The target is a DUF4926 domain-containing protein from Pseudomonadota, possibly just one domain of it: MIYKQYSVVKLKKLNRDFCKEDSIFGDSLPKVGDEAAIVEVYTEPTIGYELECVSENGDTSWLVTFSPEDAVFEVVYEST

The starting binder is an antibody Fv, with a heavy and a light chain: VH: EVQLVESGGGLVQPGGSLRLSCAASGFTVGHYIMSWVRQAPGKGLEWVATIMAVGGSTYYLDSVKGRFTISRDSSKNTLYLQMNSLRAEDTAVYYCAPFSERGFAYWGQGTLVTVSS VL: DIQMTQSPSSLSASVGDRVTITCKASQNIYDRLAWYQQKPGKAPKTLIYLASYLNTGVPSRFSGSGSGTDFTLTISSLQPEDFATYFCLQYRTSYPTFGQGTKVEIK

Folding the sequences together gives this model.
């Protein structure tokens, strides 16, 4: 199952540790409960989802690429 | 097919203003992290500005901060660069490009801005 | 600021030669490095992303290696169409920076 670009997912569980080198933008790391939009979907060489999470004031909290195995996702909004 | 077309360049006097446009087809500008990159004639490439896809946070090269504003209009599927207080050193070809974990994968053909007395 | 130092600034080589261009970052950028080819009057074209991944449609004679601060672009057998200027880009931070470029001339 491949999620569509610009769908919004909630992180229900993290299956790996994240560190500063995983994120290009922002000062935070992914955590359970975060909601993020899929800004890019990669299918080669392997499936990857580039996720952007924003804070309450609209600043980017983090930008991280997840493999499908890196977390359990709940689809909050599916892009058409 | 992804297409990016920059426009709005031209000749302007120091202290003047121009607004550059980047019209996109084959993708939605508001869904991508978008950047402007410039190249002075005979010189190297220089990143200018970025607007984030979701939150709309903006980042600028220090020398243009306060003078340039990156923005987009989702209804027109267009990225903009408002350039005020132009200086001779702003003379360059300006490219728009989406940004991702793969860098700047697609580039428009550029639009020339010449700042001269 | 992350400064990218590219070497050499120019080189001349014959068709069939192996060409190596290096790029050094002023601090650790992990694998967040791309290589671009630019011909006169044209927009840059992506060759390599994430230090070593070949972009779609790029000939296999191009390869990238390195991580951290030291990176290399290699052209295994130079072709006439490879006459161009090559740039590296770090995109580890919100403030991407390019190397100064390497002009490759065909003898």
């Amino acid at each position: 199952m491949i999620y569509k670009q610009y769908s919004v997912v909630k992180l229900k569980k993290l299956n790996r540790d994240f560190c500063k080198e995983d994120s290009i933008f922002g000062d935070s790391l992914p955590k359970v409960g975060d909601e993020a939009a899929i800004v890019e979907v990669y299918t080669e060489p392997t499936i990857g989802y580039e996720l952007e999470c924003v804070s309450e004031n609209g600043d980017t909290s983090w930008l991280v690429t997840f493999s499908p195995e890196d977390a359990v996702f709940e689809v909050v909004y599916e892009s058409t | 097919e992804v297409q990016l077309v920059e426009s709005g360049g031209g000749l302007v006097q120091p202290g003047g203003s121009l607004r550059l446009s980047c019209a996109a087809s084959g993708f939605t500008v508001g869904h991508y992290i978008m950047s402007w990159v410039r190249q002075a004639p005979g010189k190297g490439l220089e990143w200018v500005a970025t607007i984030m896809a979701v939150g709309g946070s903006t980042y600028y090269l220090d020398s243009v901060k306060g003078r340039f504003t990156i923005s987009r209009d989702s209804s027109k599927n267009t990225l903009y660069l408002q350039m005020n207080s132009l200086r001779a050193e702003d003379t360059a070809v300006y490219y728009c490009a989406p940004f991702s974990e793969r860098g700047f994968a697609y580039w428009g053909q550029g639009t020339l801005v010449t700042v001269s007395s | 600021d992350i400064q990218m130092t590219q070497s050499p600034s120019s080189l001349s080589a014959s068709v069939g030669d192996r060409v190596t261009i290096t790029c050094k970052a002023s601090q650790n950028i992990y694998d967040r490095l791309a290589w671009y080819q630019q011909k006169p009057g044209k927009a840059p074209k992506t060759l390599i992303y994430l230090a070593s991944y070949l972009n779609t449609g790029v000939p296999s004679r191009f390869s990238g290696s390195g991580s951290g601060t030291d990176f290399t672009l290699t052209i295994s057998s130079l072709q006439p169409e490879d006459f161009a200027t090559y740039f590296c880009l770090q995109y580890r931070t919100s403030y991407p920076t390019f190397g100064q470029g390497t002009k490759v001339e065909i003898k």

Residues are numbered sequentially along each chain. The heavy chain sits across a sheet on the target that mixes acidic residues (Glu40, Glu50, Glu52) with hydrophobic and aromatic ones (Tyr6, Tyr42, Val54, Leu63). Both chains meet a target loop bearing Ile24 and Phe25, and the light chain reaches the neighbouring Glu21.

All structures and outcomes here are computed predictions, unverified by experiment. Each trial is compared with the baseline, the best design so far.

## Trial 1: Heavy 55

Would passing over serine in place of heavy Gly55 mean missing a better binder? Yes, it is predicted to bind better. In this CDR-H2 position, glycine offers only a backbone hydrogen bond to target Glu52. Serine keeps that, adds side-chain hydrogen bonds to target Glu52 and Thr60, and rests against target Val54 and Asp59. A small hydroxyl seems well suited to this polar spot. Ser55 joins the baseline.

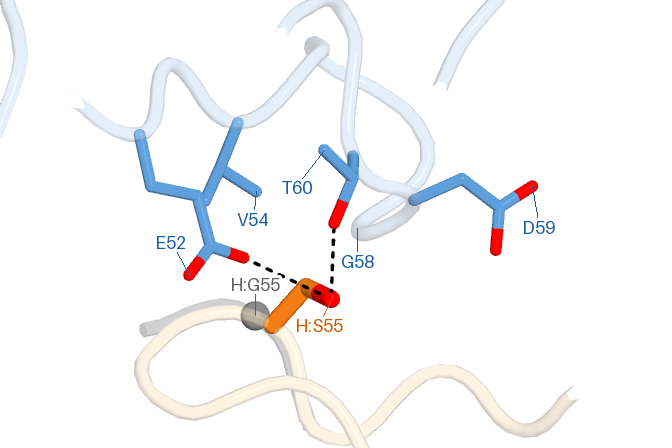
Serine in place of heavy Gly55 near target Glu52, Val54, Asp59 and Thr60, with the old side chain gray, the new one orange and the target blue. Only one of the repeated predictions is pictured each time, with dashes for its possible hydrogen bonds; the text follows the consensus of the predictions, so the two can differ.

## Trial 2: Heavy 53, light 30 and 92

Should we expect proline in place of heavy Ala53, valine in place of light Tyr30 and tryptophan in place of light Arg92 to change binding? Yes, predicted binding is far worse, with no reliable docking. In the baseline, Ala53 touches target Val39, Tyr30 lies against target Glu21, and Arg92 hydrogen-bonds to the target backbone at Lys20 and Ser23. Proline may strain CDR-H2, and tryptophan lacks arginine's flexible, charged reach, but the effects cannot be separated.

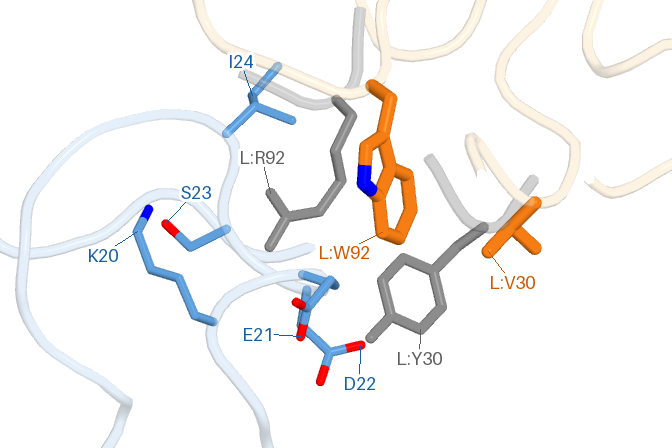
Tryptophan in place of light Arg92 and valine in place of light Tyr30, beside target Lys20 through Ile24.

## Trial 3: Heavy 100

If built, would a variant with threonine in place of heavy Ser100 beat the baseline? Probably not; it is predicted to fall short. This CDR-H3 serine hydrogen-bonds to target Tyr42, whereas threonine only grazes target Glu40, Tyr42 and Glu50. In this setting, the extra methyl group may turn the hydroxyl away from its partner.

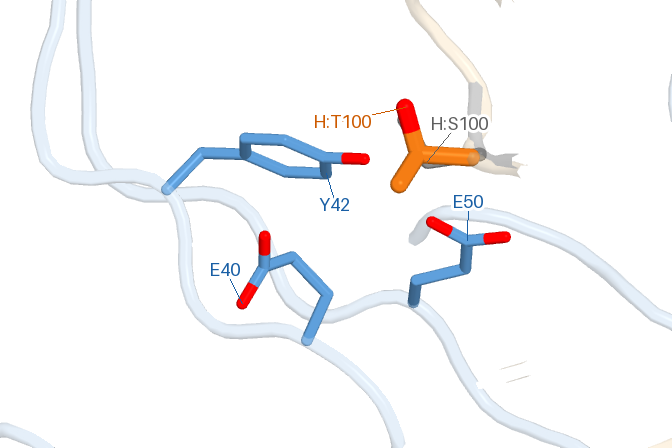
Threonine in place of heavy Ser100, with target Glu40, Tyr42 and Glu50.

## Trial 4: Heavy 53, light 92 and 93

Would we miss a better binder by skipping glycine in place of heavy Ala53, lysine in place of light Arg92 and valine in place of light Thr93? No, predicted binding declines. Glycine gives up alanine's contact with target Val39. Lysine bonds to the target backbone at Glu21 and Asp22 instead of Lys20 and Ser23, and valine settles against target Glu21. Contacts also shuffle along CDR-H2, which glycine may loosen, though no one mutation can be blamed.

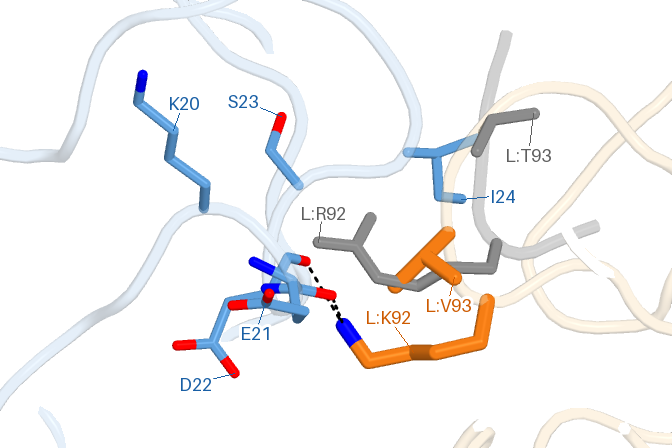
Lysine in place of light Arg92 and valine in place of light Thr93, beside target Lys20 through Ile24.

## Trial 5: Heavy 32 and 55, light 94

Does binding stay intact with leucine in place of heavy Tyr32, asparagine in place of heavy Ser55 and tryptophan in place of light Ser94? No, it is modelled as far worse, and the antibody finds no convincing position. Tyr32 only skims the target, but Ser55 bonds to target Glu52 and Thr60, and Ser94 sits against target Phe25. Larger side chains may crowd either serine's spot, although neither is tested alone.

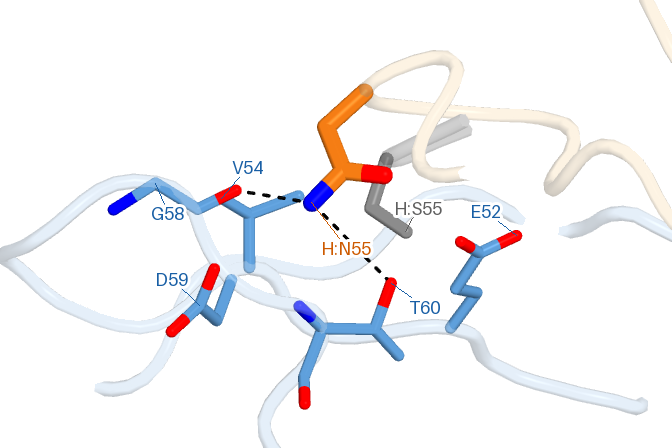
Asparagine in place of heavy Ser55, with target Glu52, Val54, Asp59 and Thr60.

## Trial 6: Heavy 31

Would arginine in place of heavy His31 outdo the baseline? Probably not; they come out about even in the prediction. Both side chains lie against target Tyr6 from CDR-H1, and the new positive charge finds no acidic partner. Elsewhere, light Arg32 loses a hydrogen bond to the backbone of target Asp22. The baseline keeps histidine.

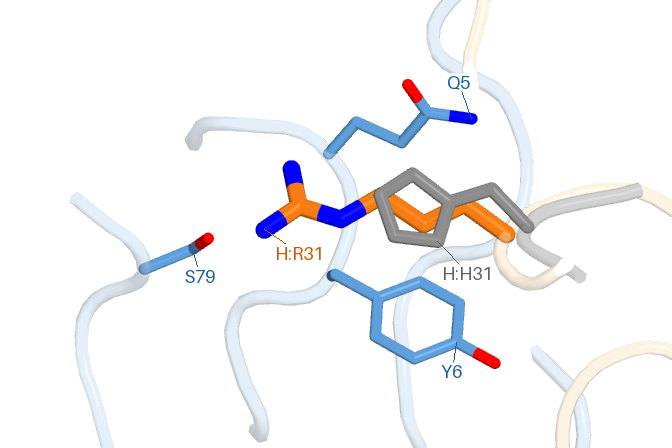
Arginine in place of heavy His31, with target Gln5, Tyr6 and Ser79.

## Trial 7: Light 93

Would leaving out asparagine in place of light Thr93 cost us a better binder? No, predicted binding is about the same. Either residue just brushes target Ile24 from CDR-L3. Light Arg32 and Arg92 lose their hydrogen bonds to the target backbone, which suggests those particular bonds are dispensable. The baseline is unchanged.

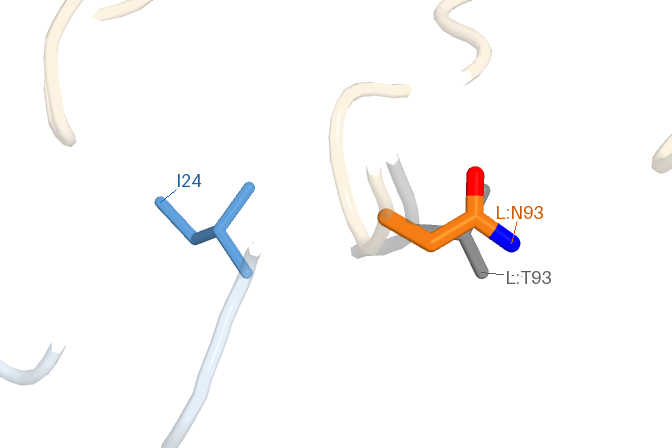
Asparagine in place of light Thr93, next to target Ile24.

## Trial 8: Heavy 31 and 100, light 91

Should binding shift with arginine in place of heavy His31, threonine in place of heavy Ser100 and leucine in place of light Tyr91? Yes, it is predicted to be far better. Arg31 stays against target Tyr6 and now hydrogen-bonds to target Ser79. Thr100 trades serine's bond to target Tyr42 for contact with target Glu40. Leu91, like the tyrosine, scarcely reaches target Ile24.

On their own, Arg31 is neutral and Thr100 unfavorable. The gain could come from Leu91 or from the combination, and the contacts do not settle which. All three enter the baseline.

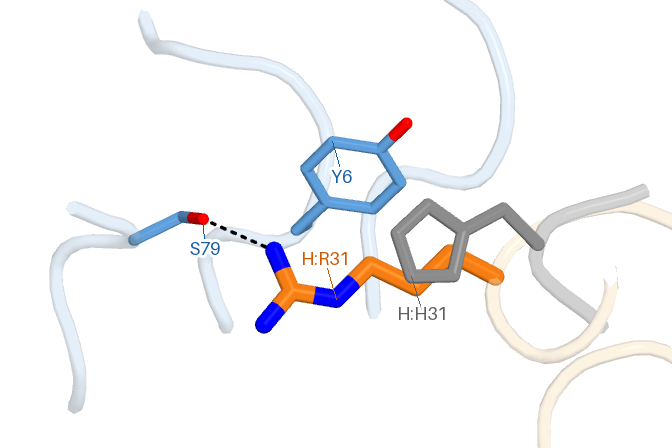
Arginine in place of heavy His31, with target Tyr6 and Ser79.

## Trial 9: Heavy 101, light 31 and 55

Would a variant with alanine in place of heavy Glu101, asparagine in place of light Asp31 and lysine in place of light Asn55 come out ahead? Probably not; the model has them about level. Alanine loses glutamate's side-chain contacts with target Tyr42 and Thr65, but its backbone bonds to target Tyr42 and Glu50. Removing an acid from this acidic surface may offset the loss. Neither light position holds a lasting contact before or after, and the baseline stands.

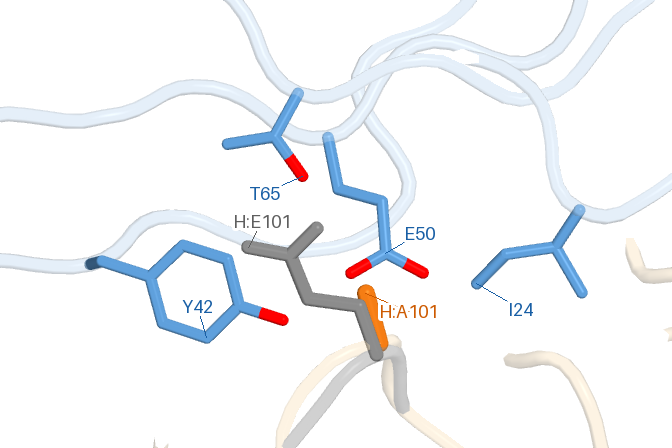
Alanine in place of heavy Glu101, with target Tyr42, Glu50 and Thr65.

## Trial 10: Heavy 31, 33 and 54

Is a better binder lost if we set aside isoleucine in place of heavy Arg31, alanine in place of heavy Ile33 and lysine in place of heavy Val54? No, predicted binding is far worse, and no trustworthy complex emerges. The original residues meet target Tyr6 and Ser79, target Leu63, and target Glu52 and Val54, respectively. Shrinking one hydrophobic side chain and putting a charge on another plausibly spoils the fit, but the blame cannot be divided.

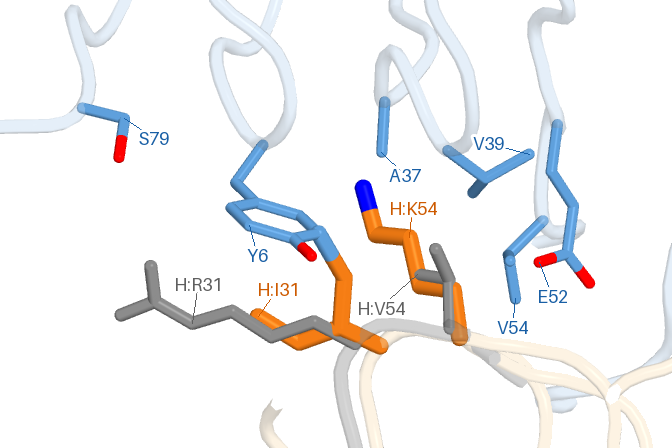
Lysine in place of heavy Val54 and isoleucine in place of heavy Arg31, with target Tyr6, Glu52, Val54 and Ser79.

## Trial 11: Heavy 32, light 49 and 93

Do threonine in place of heavy Tyr32, proline in place of light Tyr49 and asparagine in place of light Thr93 alter binding? Yes, for the better, according to the prediction. Thr32 gives up tyrosine's contact with target Gln5, framework Pro49 loses a faint touch on target Glu44 and Pro45, and Asn93 now leans on target Glu21.

Elsewhere, heavy Trp47 reaches target Phe25 and heavy Met52 reaches target Leu63, while heavy Arg31 loses its bond to target Ser79. Removing the bulky tyrosines may let the antibody reseat, though no mutation earns the credit alone. All three are carried forward.

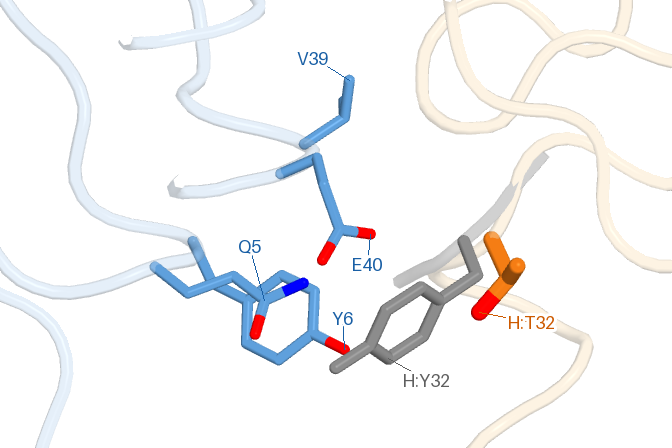
Threonine in place of heavy Tyr32, with target Gln5, Tyr6, Val39 and Glu40.

## Trial 12: Heavy 50 and 57, light 53

Could tyrosine in place of heavy Thr50, methionine in place of heavy Ser57 and methionine in place of light Tyr53 beat the baseline? Probably not; weaker binding is expected. Tyr50 still meets target Phe25, but heavy Trp47 no longer does, and heavy Met52 loses target Thr60 and Leu63, perhaps through crowding. Met57 touches target Asp59 and Thr60 without serine's hydrogen bond to the Thr60 backbone. Met53 keeps target Pro45 but loses Glu44.

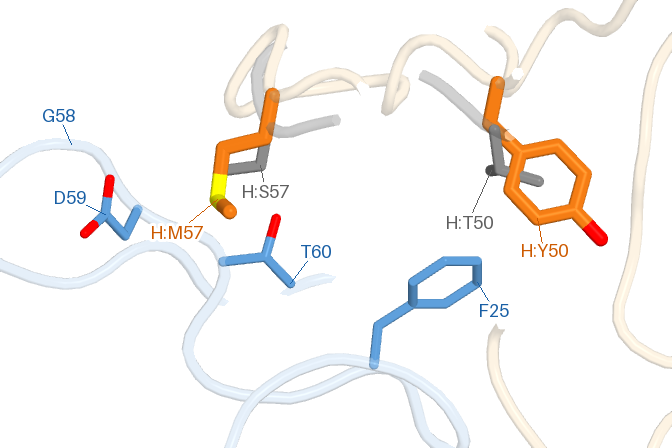
Methionine in place of heavy Ser57 and tyrosine in place of heavy Thr50, with target Phe25, Asp59 and Thr60.

## Trial 13: Heavy 102

Would dropping tyrosine in place of heavy Arg102 from the panel mean missing a better binder? No, it is predicted to bind about equally. This CDR-H3 arginine lies against target Tyr42 and hydrogen-bonds to the backbone of target Glu44. Tyrosine loses the bond but keeps the Tyr42 contact, where its broad ring may compensate. Arginine stays in the baseline.

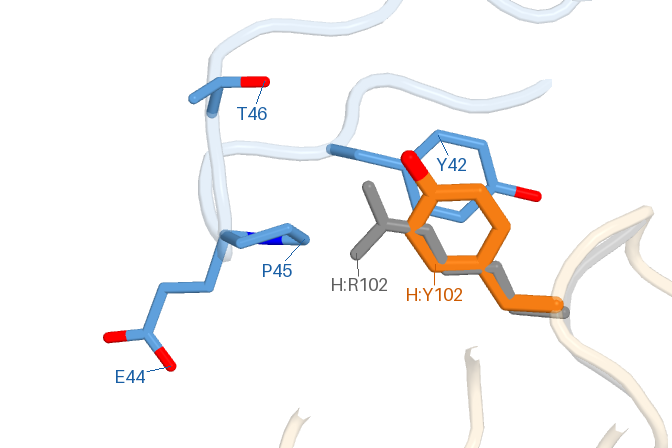
Tyrosine in place of heavy Arg102, with target Tyr42, Glu44 and Pro45.

## Trial 14: Heavy 32, 99 and 102

Should we expect binding to change with serine in place of heavy Thr32 and tyrosine in place of both heavy Phe99 and heavy Arg102? Yes, the prediction is far worse. Ser32 still skims target Tyr6, Tyr99 still meets target Ile24 and Phe25, and Tyr102 touches target Tyr42 and Pro45. However, heavy Trp47 loses target Phe25, and heavy Thr100 loses a hydrogen bond to target Tyr42.

Since Tyr102 alone is neutral, suspicion falls on the others or the combination. A hydroxyl at heavy 99 may be unwelcome in such hydrophobic surroundings.

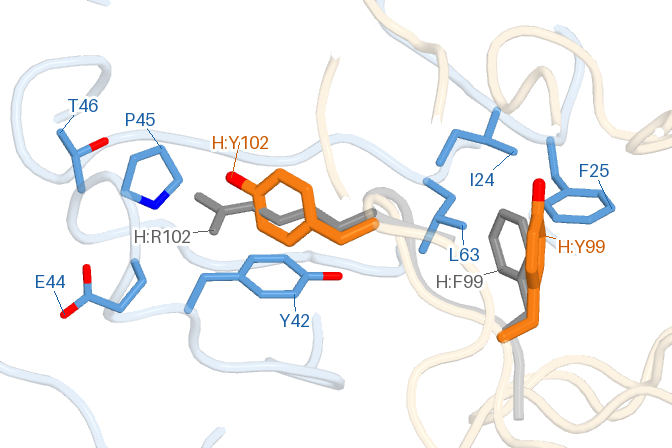
Tyrosine in place of heavy Arg102 and heavy Phe99, with target Ile24, Phe25, Tyr42 and Pro45.

## Trial 15: Heavy 102, light 53 and 92

Would asparagine in place of heavy Arg102, lysine in place of light Tyr53 and leucine in place of light Arg92 improve on the baseline? Probably not; they are predicted to fall far short. Asn102 keeps target Tyr42 but loses the bond to target Glu44. Lys53 abandons tyrosine's contacts with target Glu44 and Pro45. Leu92 still touches target Glu21 but cannot form the salt bridge that Arg92 now makes with target Asp22. Any of these losses could contribute.

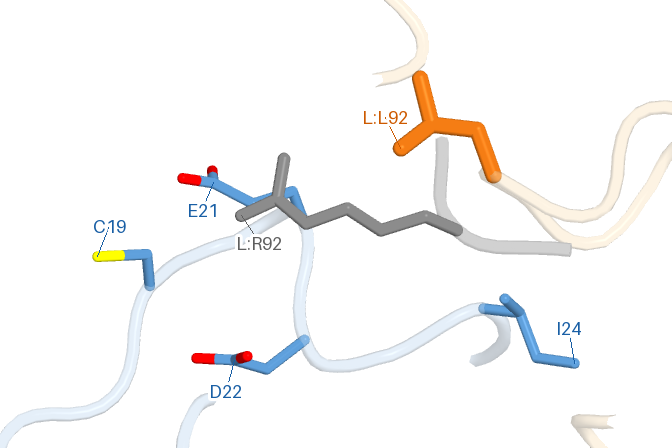
Leucine in place of light Arg92, with target Glu21, Asp22 and Ile24.

## Trial 16: Heavy 102

Would skipping threonine in place of heavy Arg102 mean missing a better binder? No, modelled binding declines. Threonine touches target Tyr42 but loses the bond to the target Glu44 backbone. Tyrosine loses that bond too without a penalty, so the likelier problem is that threonine is too small to cover Tyr42 well.

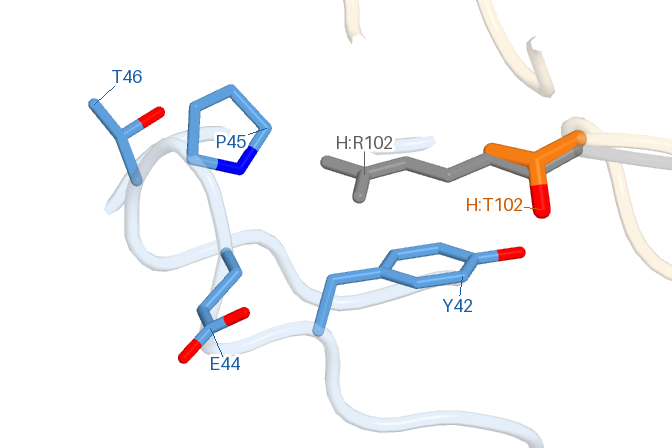
Threonine in place of heavy Arg102, with target Tyr42, Glu44 and Pro45.

## What this target wants

The best design overall comes from trial 11: VH: EVQLVESGGGLVQPGGSLRLSCAASGFTVGRTIMSWVRQAPGKGLEWVATIMAVSGSTYYLDSVKGRFTISRDSSKNTLYLQMNSLRAEDTAVYYCAPFTERGFAYWGQGTLVTVSS VL: DIQMTQSPSSLSASVGDRVTITCKASQNIYDRLAWYQQKPGKAPKTLIPLASYLNTGVPSRFSGSGSGTDFTLTISSLQPEDFATYFCLQLRNSYPTFGQGTKVEIK

It carries heavy Arg31, Thr32, Ser55 and Thr100, and light Pro49, Leu91 and Asn93. Its interface is modelled with confidence, and it is predicted to bind far better than the start.

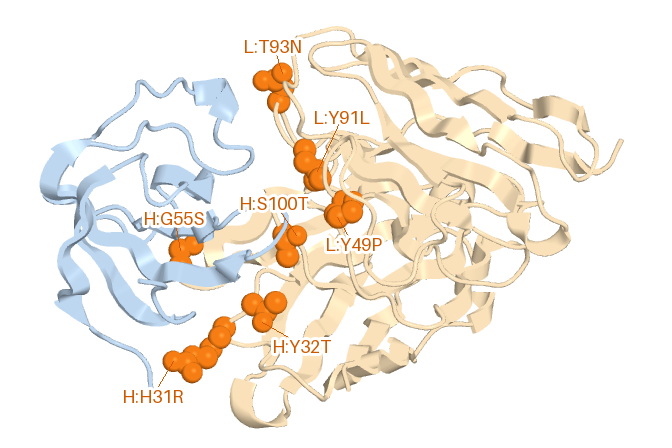
The whole final complex, with the target pale blue, the binder pale orange and the side chains that differ from the start as orange spheres.

The predictions favor a largely hydrophobic cradle for target Ile24 and Phe25, formed by heavy Trp47, Met52, Tyr59 and Phe99 with light Tyr95 and Pro96. Heavy Ile33 and Val54 add nonpolar contacts with target Leu63 and Val54. Around target Glu52 and Thr60, they favor CDR-H2 backbone hydrogen bonds and small hydroxyl side chains at heavy 55 and 57. Ser55 is the only mutation that helps in isolation.

Target Tyr42 appears to want a large side chain at heavy 102, either arginine or tyrosine. At the edges, the favored design keeps light Tyr53 against target Pro45 and positively charged light Arg92 beside target Glu21 and Asp22.

The predictions argue against a small residue at heavy 102. More tentatively, since these mutations come in groups, they discourage extra bulk at heavy 50, 55 and 57, a hydroxyl at heavy 99, a charge at heavy 54, and replacing light Arg92. Context matters too: heavy Thr100 is unfavorable alone, yet belongs to the combination with the largest predicted gain.